A nanobody against an anti-sigma factor antagonist

The surface this nanobody covers is a mostly helical patch, with hydrophobic and polar side chains intermixed, on an anti-sigma factor antagonist from Verrucomicrobiota.

Here is the target: MKPTVRTHPNAVVIELEGDADLATVPEFQKIVREQMKAGVKRLIIDFTKVTFVNTPVWAVVVEYYQHASSSGTEFALAGIQGRVDASFKIVRLGDFITHLPTVEAALTATDLTSKR

And here is the starting nanobody: QVQLQESGGGLVQAGGSLRLSCAASGSIIGNAFPGWYRQAPGKQREFVAISLASLSRYAGSVKGRFTISRDNAKNTVYLQMNSLEPEDTAVYYCNVLLDTGLYWGQGTQVTVSA

Folding the sequences together gives this model.
Amino acid sequence: MKPTVRTHPNAVVIELEGDADLATVPEFQKIVREQMKAGVKRLIIDFTKVTFVNTPVWAVVVEYYQHASSSGTEFALAGIQGRVDASFKIVRLGDFITHLPTVEAALTATDLTSKR
Amino acid sequence: QVQLQESGGGLVQAGGSLRLSCAASGSIIGNAFPGWYRQAPGKQREFVAISLASLSRYAGSVKGRFTISRDNAKNTVYLQMNSLEPEDTAVYYCNVLLDTGLYWGQGTQVTVSA
């Protein structure tokens, strides 16, 4: 699967789909890196169509959360459900990474930088 | 199937230190998210620490006192526990999240006396 990039006036949404696993990592990581270098104001990772996520993909999420935190880029996850929610809880990313039920909520939120 | 075995528990006085080890069967630590949980008598198992690739996270009650680390050559995960308090008394479990599921060790008892 290849991630899809969707550009909005104040945000970029990176859509993942299906099983997000080790095969996903090279393209996902490349895309996120490019968006961070371009100075995007808000970066949203869309899990709405994702059925499974393994640890290499979560590691990329953690890496770019840290980059966003240090650069002032707003960073959020959206649409986590089902089996993805189970693994998300185990890795405890929700303790420090902003996550919202939908991409729409993430696009319209006024501030995604406040988190524990 | 993955087997995890904790060791290093015991009795220690308050203010003391203890290092727990979790040995894993096979070479799985490099691409895994290992963690530590604990369960005190009459309480639910609670999160202690997790090693994510680029960072580690801790429960608020142990932050600054406990450190998770790993030695990939030994396929082993550690929990260094400093400034121990009686409230840290519990059975400590290591776990590992893999693509095939979540695996747990058998636990090791830590008792901190006043």

All structures and outcomes come from computation, with nothing measured experimentally. Numbering runs sequentially along each chain and follows no antibody scheme. Each variant is built on, and compared with, the best so far, which we call the working design.

We begin in the nanobody's CDR2 with R57H, replacing an arginine that lies against the target's F96. Predicted affinity falls sharply. The variant cannot be placed reliably on the target, so its contacts offer no explanation.

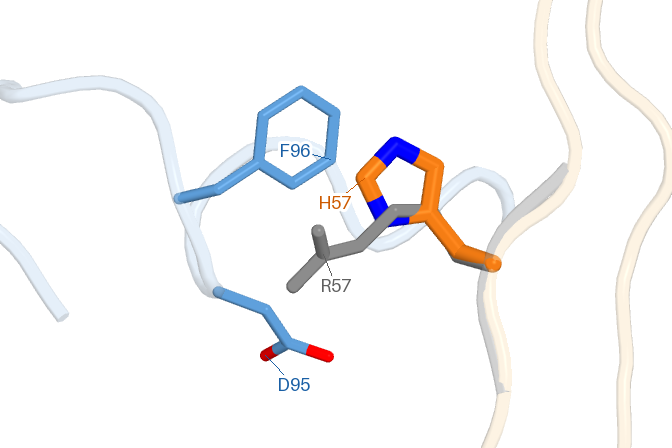
R57H laid onto the earlier pose, with the old side chain gray, the new one orange, and target residues D95 and F96 blue. These views use one predicted model apiece and draw its polar contacts as dashes; a bond that most other predictions lack is treated as absent in the text.

Also in CDR2, I50Q changes an isoleucine that touches the target's V91. This variant ranks worse. Its position is uncertain, but a polar amide is plausibly a poor partner for valine.

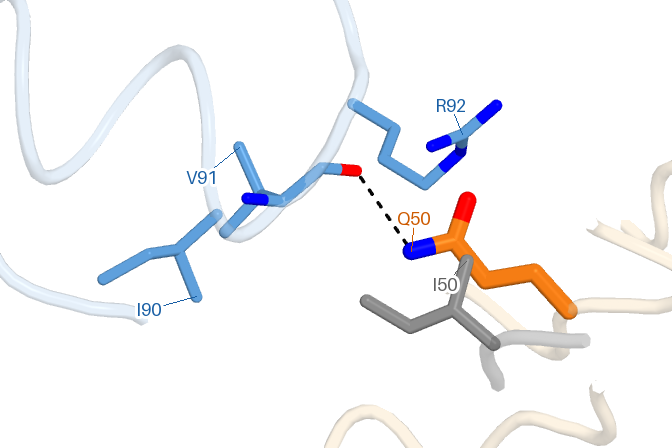
I50Q with target residues I90, V91 and R92.

N31Y and F33L come together in CDR1. N31 makes a backbone hydrogen bond with the target's T55, while F33 nestles among target residues T55, W58, A59 and V91. Predicted affinity decreases greatly, and no dependable complex emerges. Leucine may fill the ring's space poorly, though we cannot separate the edits.

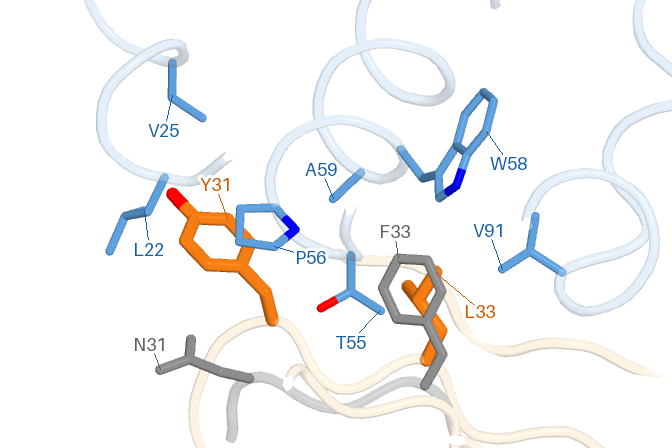
N31Y and F33L with target residues including T55, P56, W58, A59 and V91.

In CDR3, G101P replaces a glycine with no lasting target contact. The edit is predicted to diminish binding and leaves the pose unresolved. Perhaps the loop needs a backbone shape that proline forbids.

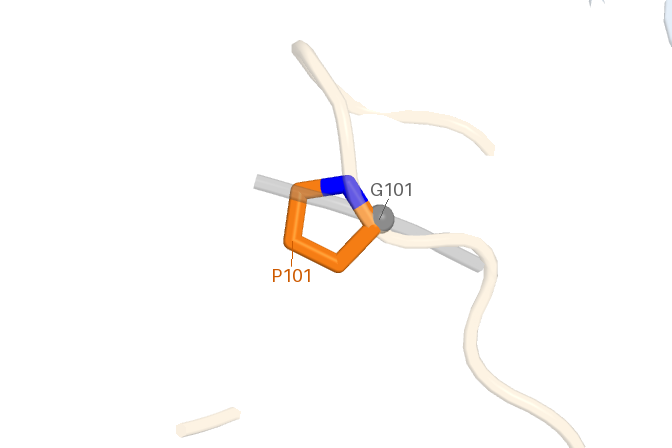
G101P, with no target residue near enough to draw.

Now take I50Y with D99W. I50 meets the target's V91, and D99, in CDR3, touches and hydrogen bonds to the target's N54. The pair ranks far worse, with no trustworthy placement. Either bulky ring could crowd the interface.

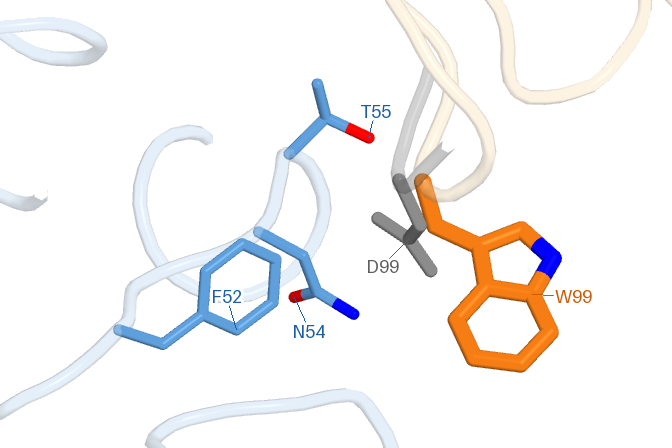
D99W laid onto the earlier pose, with target residues F52, N54 and T55.

S54L and D99N alter hydrogen bonding residues: S54 in CDR2 bonds to the target's Q66, and D99 to its N54. Predicted affinity falls steeply. No clear binding mode appears, but leucine lacks serine's hydroxyl and asparagine lacks aspartate's charge, and either loss might matter.

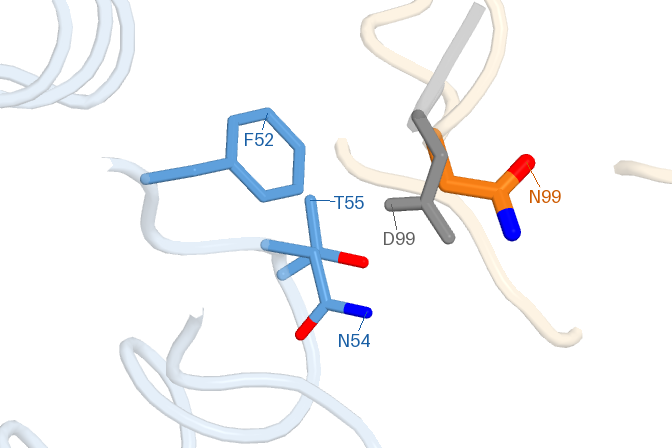
D99N overlaid on the earlier pose, beside target residues F52, N54 and T55.

I50T and R57K change the side chains resting on the target's V91 and F96, respectively. Together they are predicted to diminish binding greatly. The geometry is uncertain, though the smaller replacements may cover those hydrophobic residues less well.

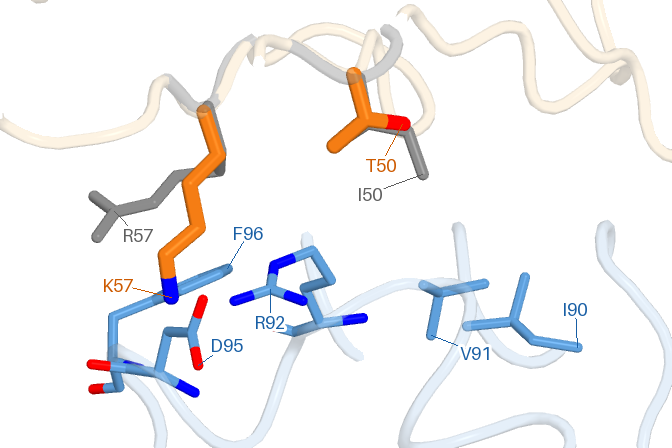
I50T and R57K laid onto the earlier pose, with target residues I90, V91, R92, D95 and F96.

Next, F33L is paired with G101P, changing the ring beside the target's W58 and V91 and the glycine with no steady partner. We see a large decrease in predicted affinity, with no settled pose. G101P already ranks worse alone, and losing the ring may add to that.

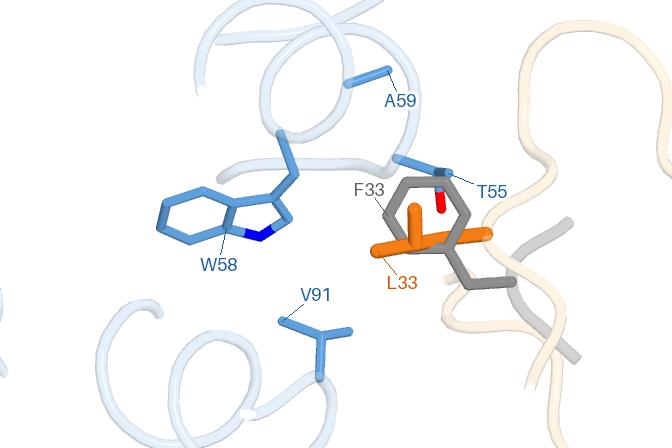
F33L with target residues T55, W58, A59 and V91.

R57Y puts tyrosine where arginine meets the target's F96. It ranks far worse and cannot be positioned with confidence. Simply offering that phenylalanine an aromatic neighbour is apparently not enough.

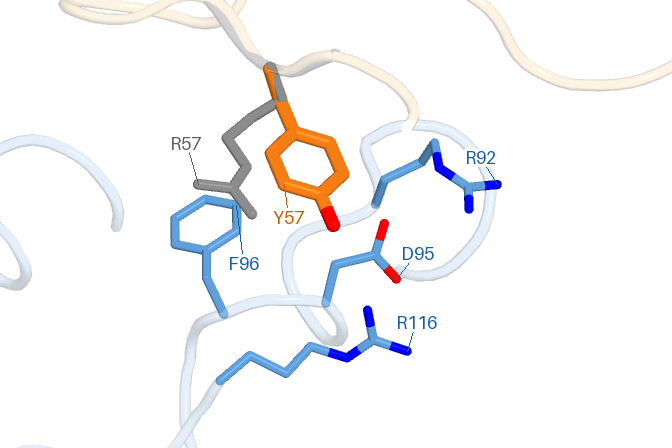
R57Y overlaid on the earlier pose, with target residues R92, D95, F96 and R116.

Still on the starting sequence, we have S54T with L97Y. S54 hydrogen bonds to the target's Q66, and L97, in CDR3, touches its T55 and I90. Predicted affinity rises, and both edits enter the working design. T54 keeps the bond to Q66. Y97 keeps leucine's contacts, reaches the target's S87 and V91, and hydrogen bonds to S87. A broad ring with a polar tip seems well matched to this mixed surface, although neither edit is tested alone.

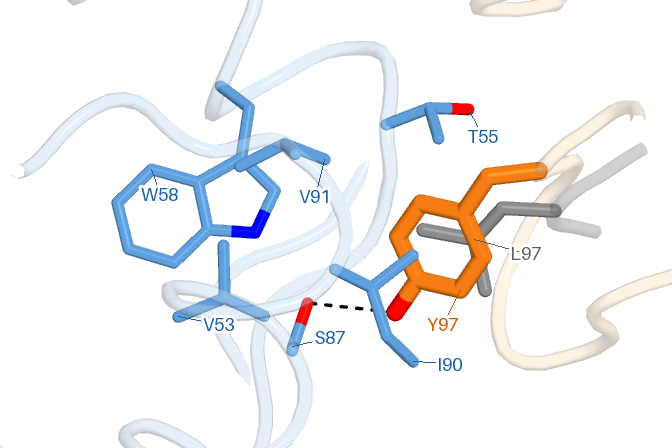
L97Y with target residues V53, T55, W58, S87, I90 and V91.

Next door, L98Y changes a leucine that only grazes the target's T55. Predicted affinity is essentially unchanged, so leucine stays. Tyrosine is just as peripheral, and a new backbone hydrogen bond between the nanobody's D99 and the target's T55 brings no evident benefit.

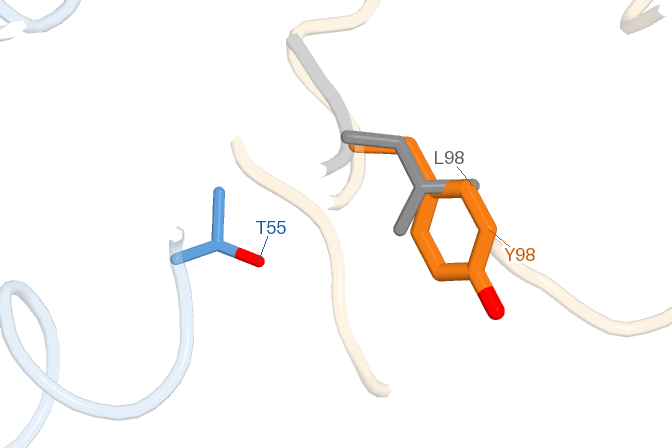
L98Y with target residue T55.

F33L and R57L place leucines where phenylalanine meets the target's W58, A59 and V91 and where arginine meets its F96. The variant ranks far worse, and its placement is unreliable. Reduced packing at either site could be responsible.

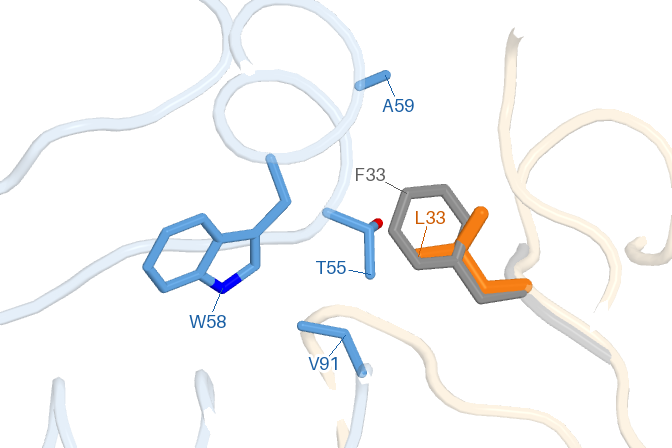
F33L laid onto the earlier pose, with target residues T55, W58, A59 and V91.

Back in CDR2, L55N replaces a leucine lying across the target's V62, Y65, Q66 and F96. Predicted affinity decreases sharply. There is no firm structure to inspect, but asparagine is close to leucine in size, which points to polarity as the problem on this largely hydrophobic patch.

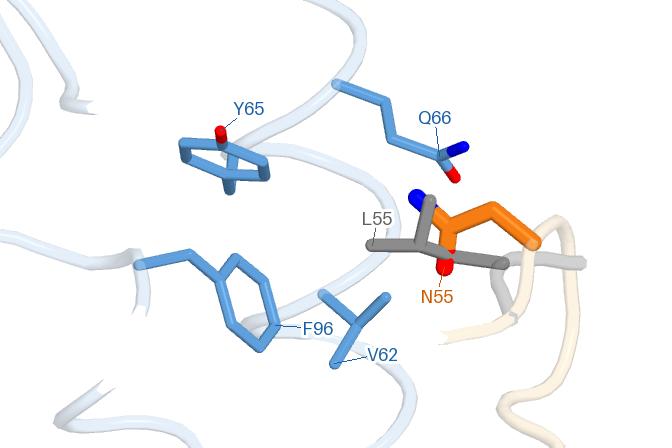
L55N overlaid on the earlier pose, with target residues V62, Y65, Q66 and F96.

Y97R exchanges the tyrosine that covers the target's T55, I90 and V91 and bonds to its S87. A large fall in predicted affinity follows, with no convincing pose. A flexible, charged arginine probably cannot reproduce the ring's packing.

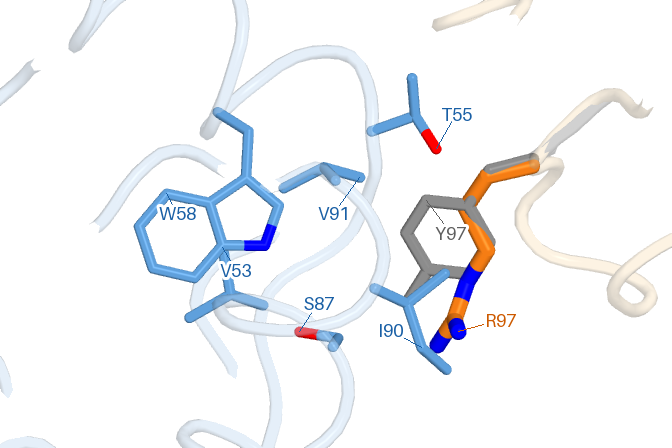
Y97R with target residues V53, T55, W58, S87, I90 and V91.

L98A shortens the CDR3 leucine that brushes the target's T55. This is predicted to boost binding, and A98 joins the working design. Alanine also makes only glancing contact, so the contacts do not explain the gain. A small side chain may let the loop settle more comfortably.

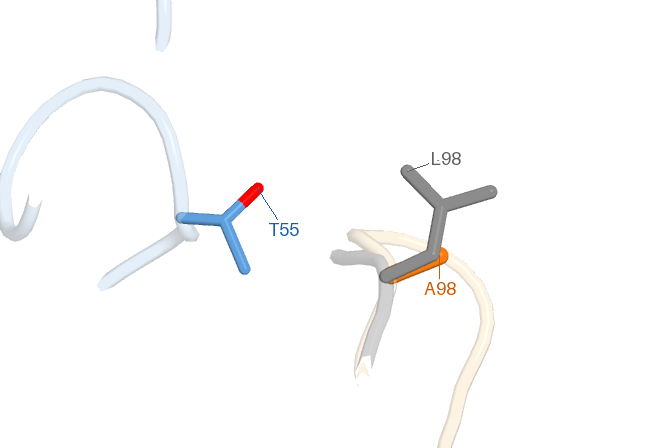
L98A with target residue T55.

Now N31Y is combined with R57H. N31 has its backbone hydrogen bond with the target's T55, and R57 leans on the target's F96. Predicted affinity increases, and both edits are carried forward. Y31 retains the backbone bond and spreads over the target's T55, P56 and A59. H57 stays against F96 while touching and hydrogen bonding to the target's D95, and the nanobody's I50 gains contact with the target's R92.

Recall that R57H alone ranks far worse on the starting design, as does N31Y alongside F33L. Here F33 is intact, and T54, Y97 and A98 are present. Those surroundings may support a pose in which the new rings are useful, or the edits may help each other. We cannot credit either alone.

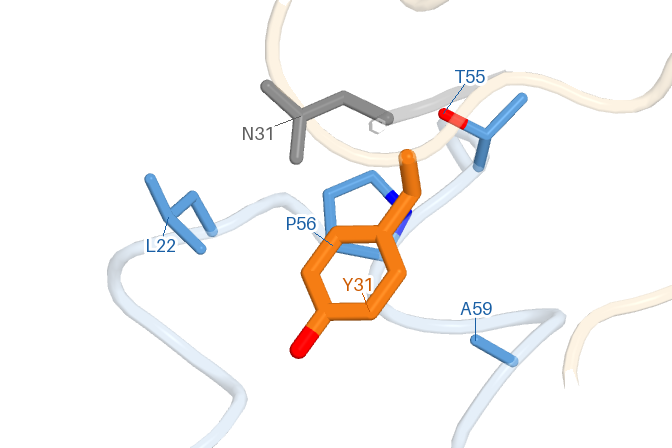
N31Y with target residues L22, T55, P56 and A59.

A98Y puts a ring in place of the alanine that skims the target's T55. Predicted affinity falls, so alanine stays. Tyrosine still hardly reaches T55, although the nanobody's D99 gains hydrogen bonds to the target's N54 and T55. With tyrosine and leucine about equal earlier, bulk here seems to carry a cost that the contacts do not reveal.

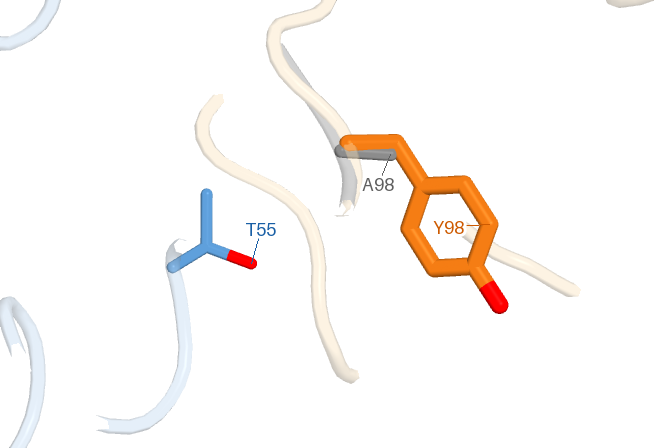
A98Y with target residue T55.

A98Y is then joined by T100D, also in CDR3. A98 lightly touches the target's T55, and T100 has no consistent partner. The combination ranks worse and is not kept. Y98 remains peripheral, while D100 lies against the target's F52 and forms a salt bridge with its R83, and D99 again gains bonds to the target's N54 and T55. These additions may not repay the cost of tyrosine, or of drawing charged groups out of water.

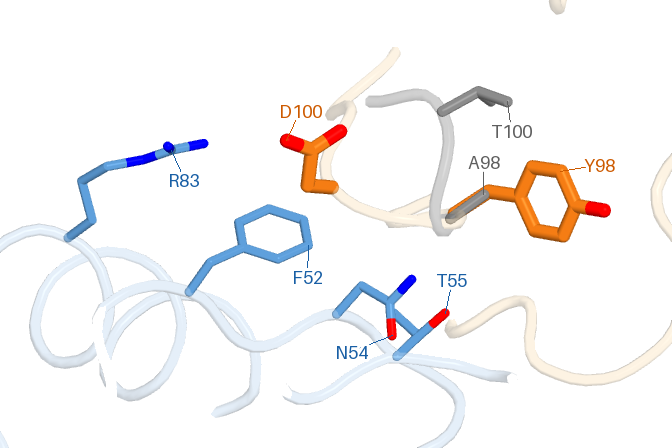
A98Y and T100D, with the old binder laid onto the new pose, near target residues F52, N54, T55 and R83.

The best design overall therefore carries N31Y, S54T, R57H, L97Y and L98A. It ranks far better than the start, and its interface is predicted with confidence.

Its sequence is: QVQLQESGGGLVQAGGSLRLSCAASGSIIGYAFPGWYRQAPGKQREFVAISLATLSHYAGSVKGRFTISRDNAKNTVYLQMNSLEPEDTAVYYCNVYADTGLYWGQGTQVTVSA

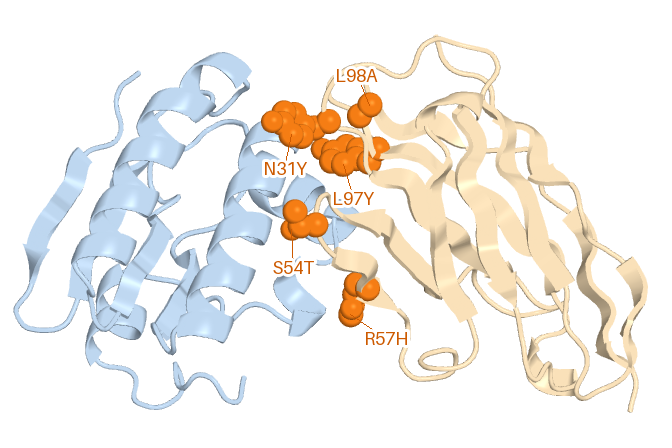
The whole final complex, with the target pale blue, the nanobody pale orange, and side chains that differ from the start as orange spheres.

So what does this target want? The predictions favor hydrophobic coverage of its helices. The nanobody's F33 supplies a ring against the target's W58, A59 and V91, I50 a branched side chain against V91 and R92, and L55 a nonpolar partner for V62, Y65 and F96. The unedited F47, L52, A53 and L102 complete that coverage.

Around it, they favor side chains that pack or hydrogen bond: tyrosine at 97 reaching the target's S87, a small hydroxyl residue at 54 for its Q66, and, in the improved background, tyrosine at 31 over its P56 together with histidine at 57 beside its D95 and F96. Position 98 does best as alanine.

They argue against polar amides at 50 and 55, arginine at 97, tyrosine at 57, bulk at 98 and proline at 101. Every variant that replaces F33 or D99 also ranks far worse, though always with a second edit. Judge each edit in its surroundings, because extra hydrogen bonds, or even a salt bridge, need not raise predicted affinity.